An isoleucine sits at the very end of the target chain, beside a patch where nonpolar side chains mingle with charged ones and with exposed loop backbone. The target is a bacterial 4-carboxymuconolactone decarboxylase, and the binder is a 65-residue minibinder that lays two helices across this patch.

Target sequence: MEKDLYEQGLKIRREVVGDAYVDKALNDADSFSLPMQELVTKYCWGDVWARSGLERRDRSLVNLGMIAALNRPDELQAHIRGAINNGVTKDEIREVLLQVAIYCGMPAGLGSFKAARQVFKEMGI

Starting binder: MSPERRALVEEYLGQTVDRIEELKFEVAEARANGDEERYEEKSELLEMALEWAQGFRDMLEADDQ

All structures here are computed models, and every binding outcome is predicted from them rather than measured. Each candidate makes one or two substitutions in the working design, meaning the best design so far.

## Candidate 1: F56->I

The binder's F56, on helix 2, rests against the target's I84. With isoleucine in its place, the candidate underperforms the starting design in silico by a wide margin. No reliable binding arrangement emerges, so there are no new contacts to read. Perhaps a shorter, branched side chain cannot cover I84 as the flat ring does.

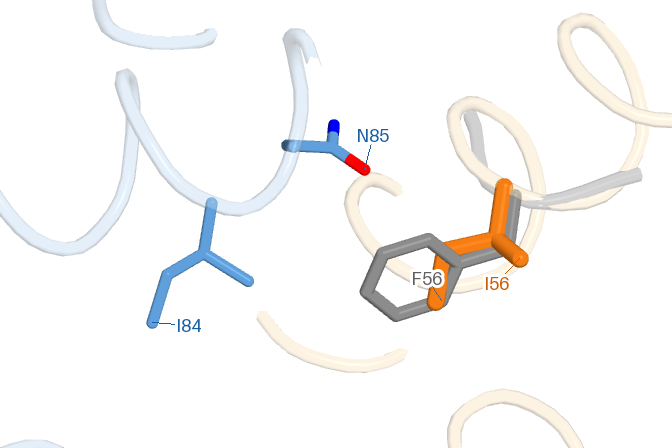
F56->I overlaid on the earlier pose, with the old side chain gray, the new one orange and target residues I84 and N85 blue. These views use one predicted model apiece and draw its polar contacts as dashes; the text goes by what most predictions agree on, which may be fewer bonds.

## Candidate 2: Q15->F/L45->R

Q15 on binder helix 1 touches the target's terminal I125, while L45 on helix 2 leans on target E122. Swapping in phenylalanine and arginine yields a candidate that greatly underperforms in silico. Its placement on the target is uncertain. Either larger side chain might crowd the interface, but their effects cannot be separated.

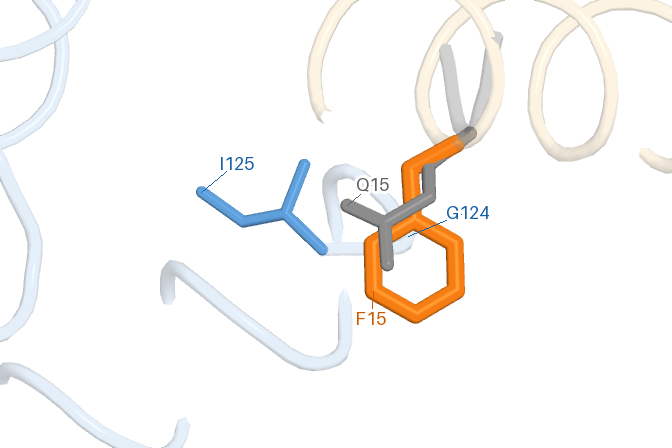
Q15->F superimposed on the earlier pose, near target G124 and I125.

## Candidate 3: R19->A

Alanine replaces the binder's R19, a helix 1 residue that hydrogen-bonds to the backbone of target E122 and lies against M123 and G124. In silico, the result underperforms badly. The model cannot settle on a complex, plausibly because a methyl group has neither the reach nor the hydrogen-bond donors of arginine.

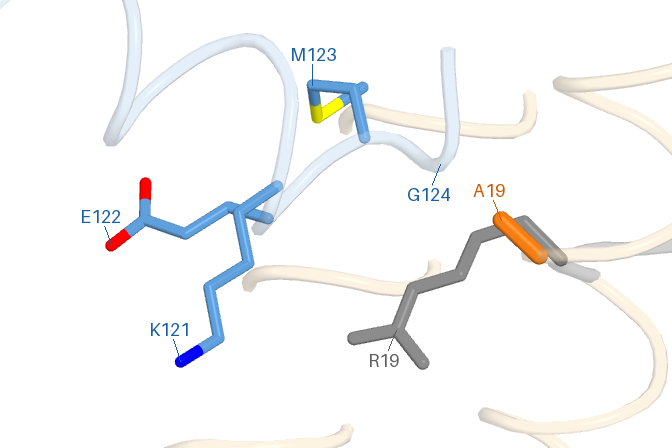
R19->A placed on the earlier pose, beside target K121, E122, M123 and G124.

## Candidate 4: W52->S

The binder's W52, on helix 2, touches target R81, I84, N85, M123 and I125 and hydrogen-bonds to the R81 backbone. With serine there, the candidate outperforms the starting design in silico and becomes the working design.

S52 forms a hydrogen bond with target N85. Elsewhere, binder M48 loses touch with target M123, and binder M59 with target N85. A longer list of contacts need not mean a better predicted fit: the bulky ring may have kept the helices from seating comfortably, while a small hydroxyl suits the amide of N85.

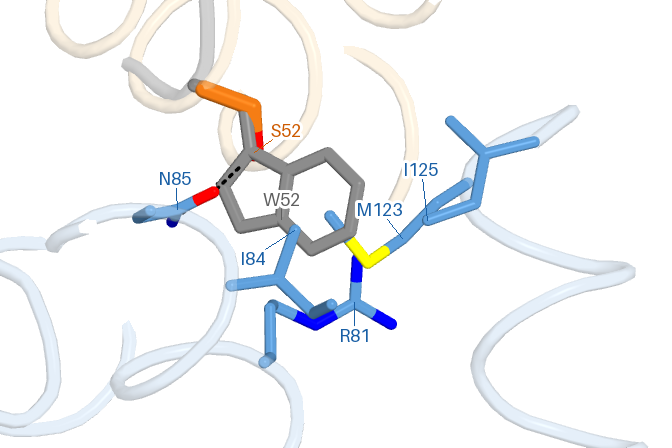
W52->S among target R81, I84, N85, M123 and I125.

## Candidate 5: R19->Y/E47->Y

Tyrosines replace binder R19, which holds the target's E122 backbone, and E47 on helix 2, which touches target A20 near the like-charged D23. The pair underperforms the working design heavily in silico, and no dependable complex is predicted. Losing the arginine is a likely cause, given candidate 3, though Y47 may contribute.

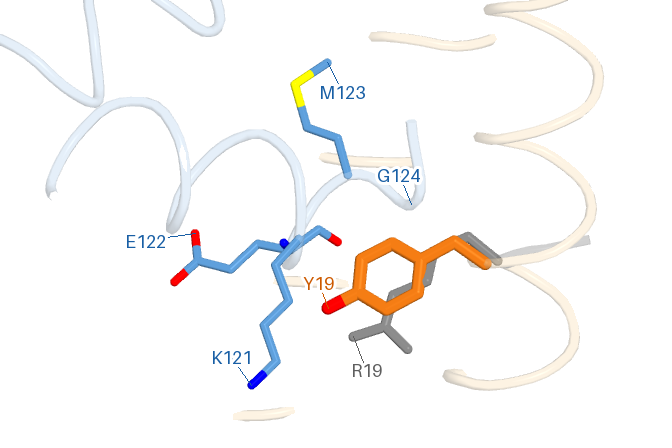
R19->Y overlaid on the earlier pose, with target K121 through G124.

## Candidate 6: Y12->H

On binder helix 1, Y12 nestles among target I84, K90 and I125 and hydrogen-bonds to the K90 backbone. Histidine at this position underperforms in silico by a long way. H12 keeps only the I125 contact, suggesting that its smaller, more polar ring can neither fill the space nor reach the backbone.

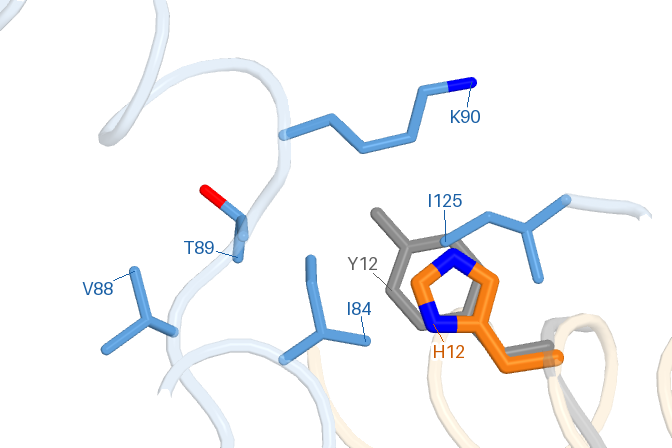
Y12->H with target I84, V88, T89, K90 and I125.

## Candidate 7: Q15->N/M59->T

Two binder side chains get shorter: Q15, which touches target I125, and M59 on helix 2, which lies against target G87. This candidate underperforms in silico.

N15 hydrogen-bonds to the target's G124 backbone, while T59 only grazes N85, N86 and G87. Binder R5 picks up target T89, but binder R19, L45 and E51 lose their packing against G124, E122 and A20, respectively. The new hydrogen bond apparently does not repay this wider loosening, which cannot be pinned on either substitution alone.

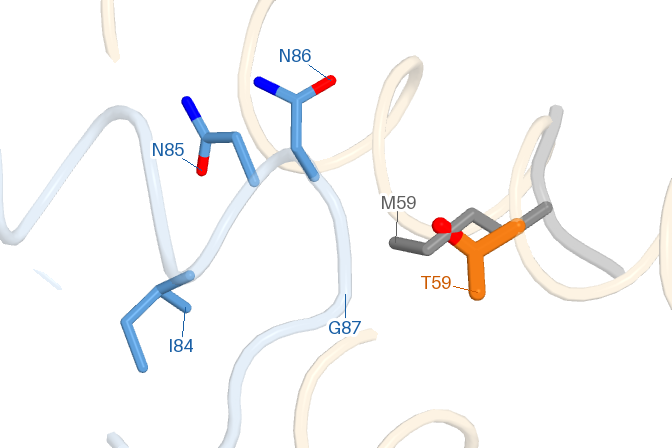
M59->T next to target I84, N85, N86 and G87.

## Candidate 8: L8->V/E47->D

Binder L8, on helix 1, contacts target T89, and binder E47 sits against target A20, close to the negative D23. Trimmed to valine and aspartate, they give a candidate that outperforms in silico. Both substitutions join S52 in the working design.

V8 still meets T89, and D47 makes no lasting contact with the target. Drawing a negative charge back from D23 may ease repulsion, although the valine could also be responsible.

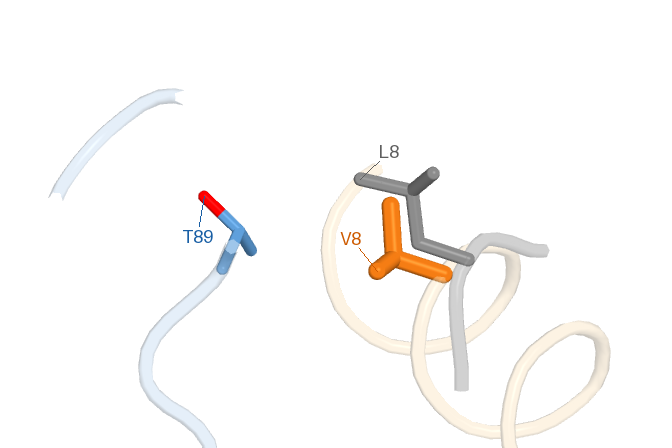
L8->V beside target T89.

## Candidate 9: Y12->L

Leucine takes the place of binder Y12, the ring that spans target I84, K90 and I125. The candidate underperforms the updated working design in silico. L12 keeps I84 and I125 but gives up K90 and its backbone hydrogen bond, and binder M59 slips off target G87. Nonpolar bulk seems to do only part of tyrosine's job.

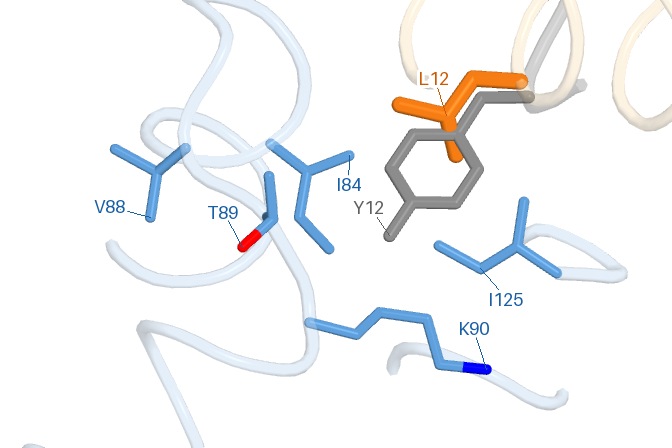
Y12->L surrounded by target I84, V88, T89, K90 and I125.

## Candidate 10: F56->R

In the working design, binder F56 covers target I84 and N85. An arginine here underperforms severely in silico and leaves the binder without a trustworthy placement. Putting a charge against I84 is probably costly, and the earlier isoleucine result suggests that the ring's shape matters too.

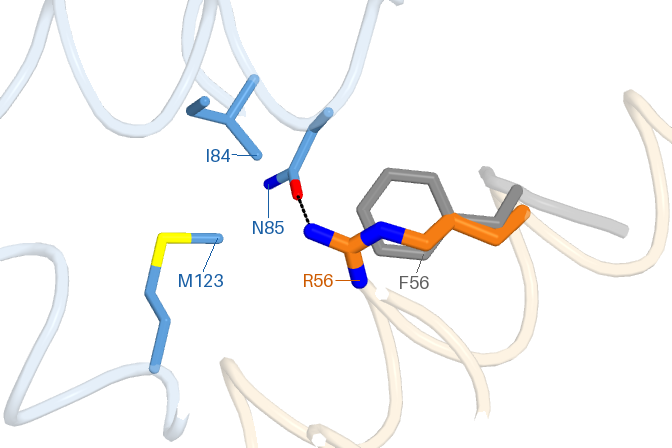
F56->R with target I84, N85 and M123.

## Candidate 11: R5->N

The binder's R5, early in helix 1, forms a salt bridge with target E92 and a hydrogen bond to the G87 backbone, while lying near the positive R57. Changing it to asparagine makes the design underperform in silico. N5 merely brushes target T89. Any relief from repulsion by R57 appears too small to offset the lost polar interactions.

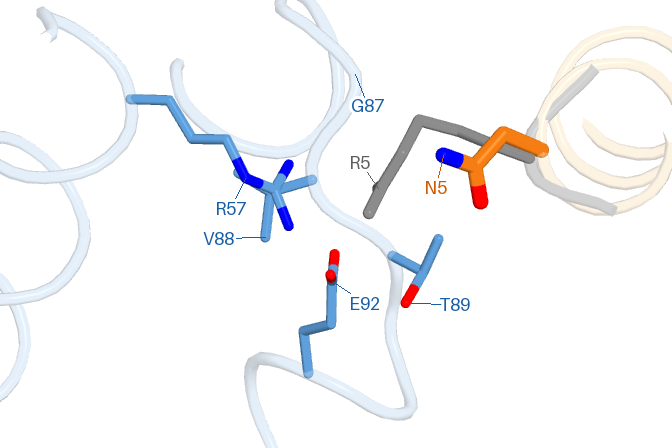
R5->N near target R57, G87, V88, T89 and E92.

## Candidate 12: R19->E/M48->F

This candidate reverses the charge of binder R19, the partner of the target's E122 backbone, and puts a ring at M48 on helix 2, which rests on target R81. It underperforms sharply in silico, with no convincing bound arrangement. Glutamate cannot donate arginine's hydrogen bond and may be repelled by E122. What F48 contributes is unknown.

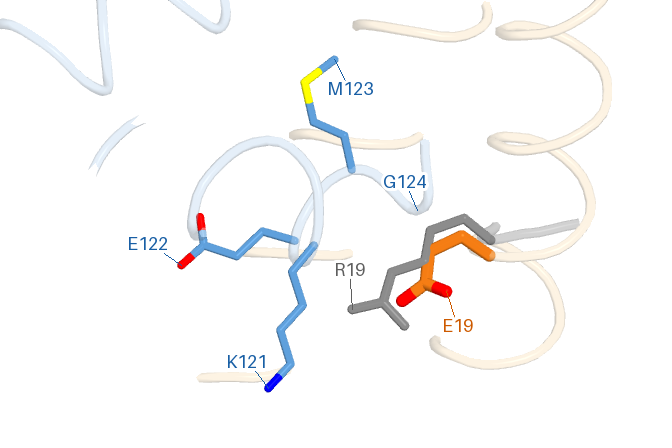
R19->E alongside target K121, E122, M123 and G124.

## Candidate 13: R5->E

Glutamate replaces binder R5, which links to target E92 and G87 near R57. By a large margin, the candidate underperforms in silico. The model offers no reliable view of its contacts. A negative charge might suit R57, but it would probably turn the attraction to E92 into repulsion and forfeit the bond to G87.

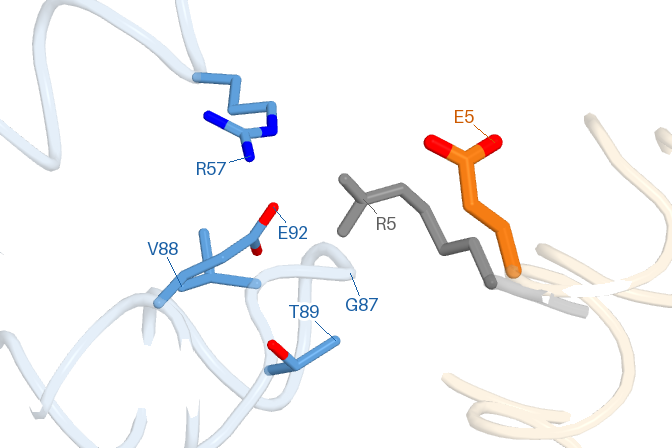
R5->E superimposed on the earlier pose, with target R57, G87, T89 and E92.

## Candidate 14: E51->T

Binder E51, on helix 2, lies against target G18, D19 and A20 and hydrogen-bonds to the backbone of the latter two, close to D19's negative charge. The threonine version underperforms in silico.

T51 has no persistent target contact, though binder Y12 gains one with target T89. Backbone NH groups at the start of a helix often welcome a carboxylate, which may explain why glutamate is favored despite its acidic neighbor.

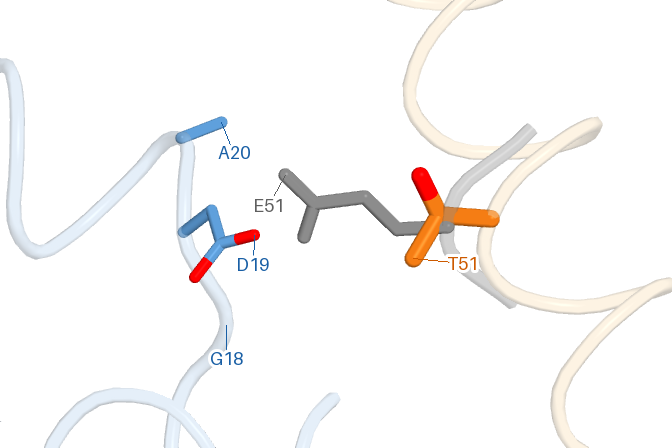
E51->T facing target G18, D19 and A20.

## Candidate 15: R5->Y

Tyrosine stands in for binder R5, the link to target E92 and the G87 backbone. In silico, this candidate underperforms by a wide gap. Y5 settles against target T89 but makes neither polar interaction, so size alone seems a poor replacement for arginine's charged tip.

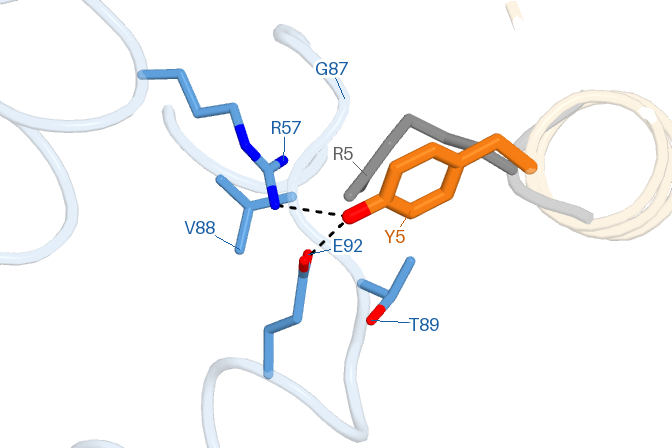
R5->Y among target R57, G87, V88, T89 and E92.

## Candidate 16: R5->Q/M48->S

Binder R5, paired with target E92 and G87, becomes glutamine, and binder M48, resting on target R81, becomes serine. Together they underperform markedly in silico, falling far behind the working design.

Q5 only skims target R57, and S48 scarcely reaches R81. Binder E51 also loses its hydrogen bond and packing with target A20. The interface appears to loosen in several places, and either substitution could be involved.

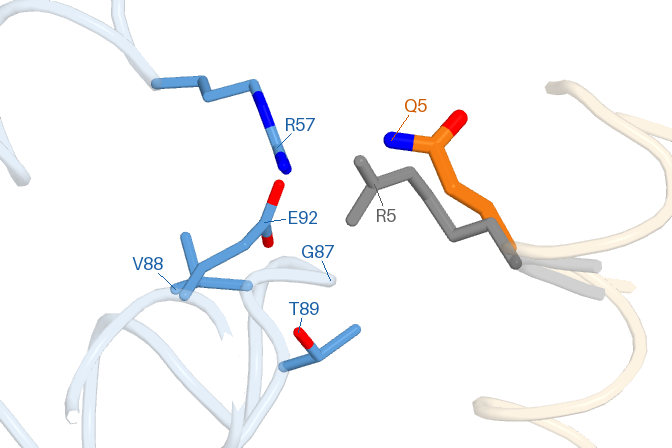
R5->Q beside target R57, G87, V88, T89 and E92.

## What the predictions favor

The best design overall is candidate 8, which carries L8->V/E47->D/W52->S. It far outperforms the starting binder in silico, and its interface is modelled with confidence.

Final binder: MSPERRAVVEEYLGQTVDRIEELKFEVAEARANGDEERYEEKSELLDMALESAQGFRDMLEADDQ

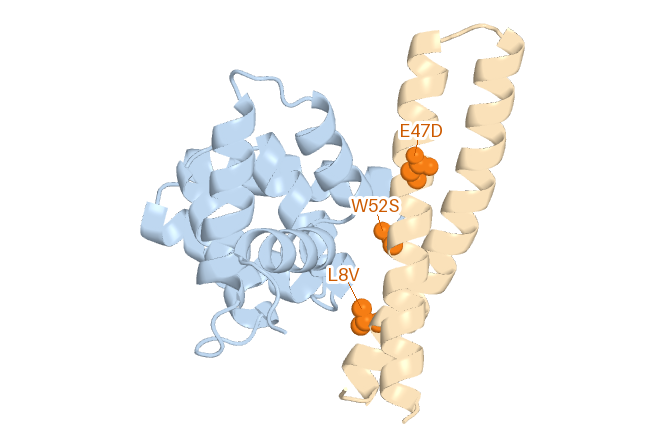
The whole final complex, with the target pale blue, the binder pale orange and the side chains that differ from the start as orange spheres.

On binder helix 1, the predictions favor long side chains that hydrogen-bond to the target's backbone. R5 reaches target G87 and pairs with E92, Y12 reaches K90 while covering I84 and I125, and R19 reaches E122. Every candidate that replaces one of them underperforms in silico.

On binder helix 2, they favor an aromatic F56 over target I84, a small polar S52 beside N85, and glutamate at 51 to meet the backbone of D19 and A20. The binder's shorter V8 and D47 are supported only as a pair. Its Q15, L45, M48 and M59 supply further packing, but each is changed only alongside another residue, so their individual needs remain open.

The changes to avoid, by these predictions, are tryptophan's bulk at binder position 52, removal of the six-membered rings at 12 and 56, and loss or reversal of the charges at 5, 19 and 51. A nearby like charge on the target appears tolerable when the binder's side chain makes well-placed hydrogen bonds in return.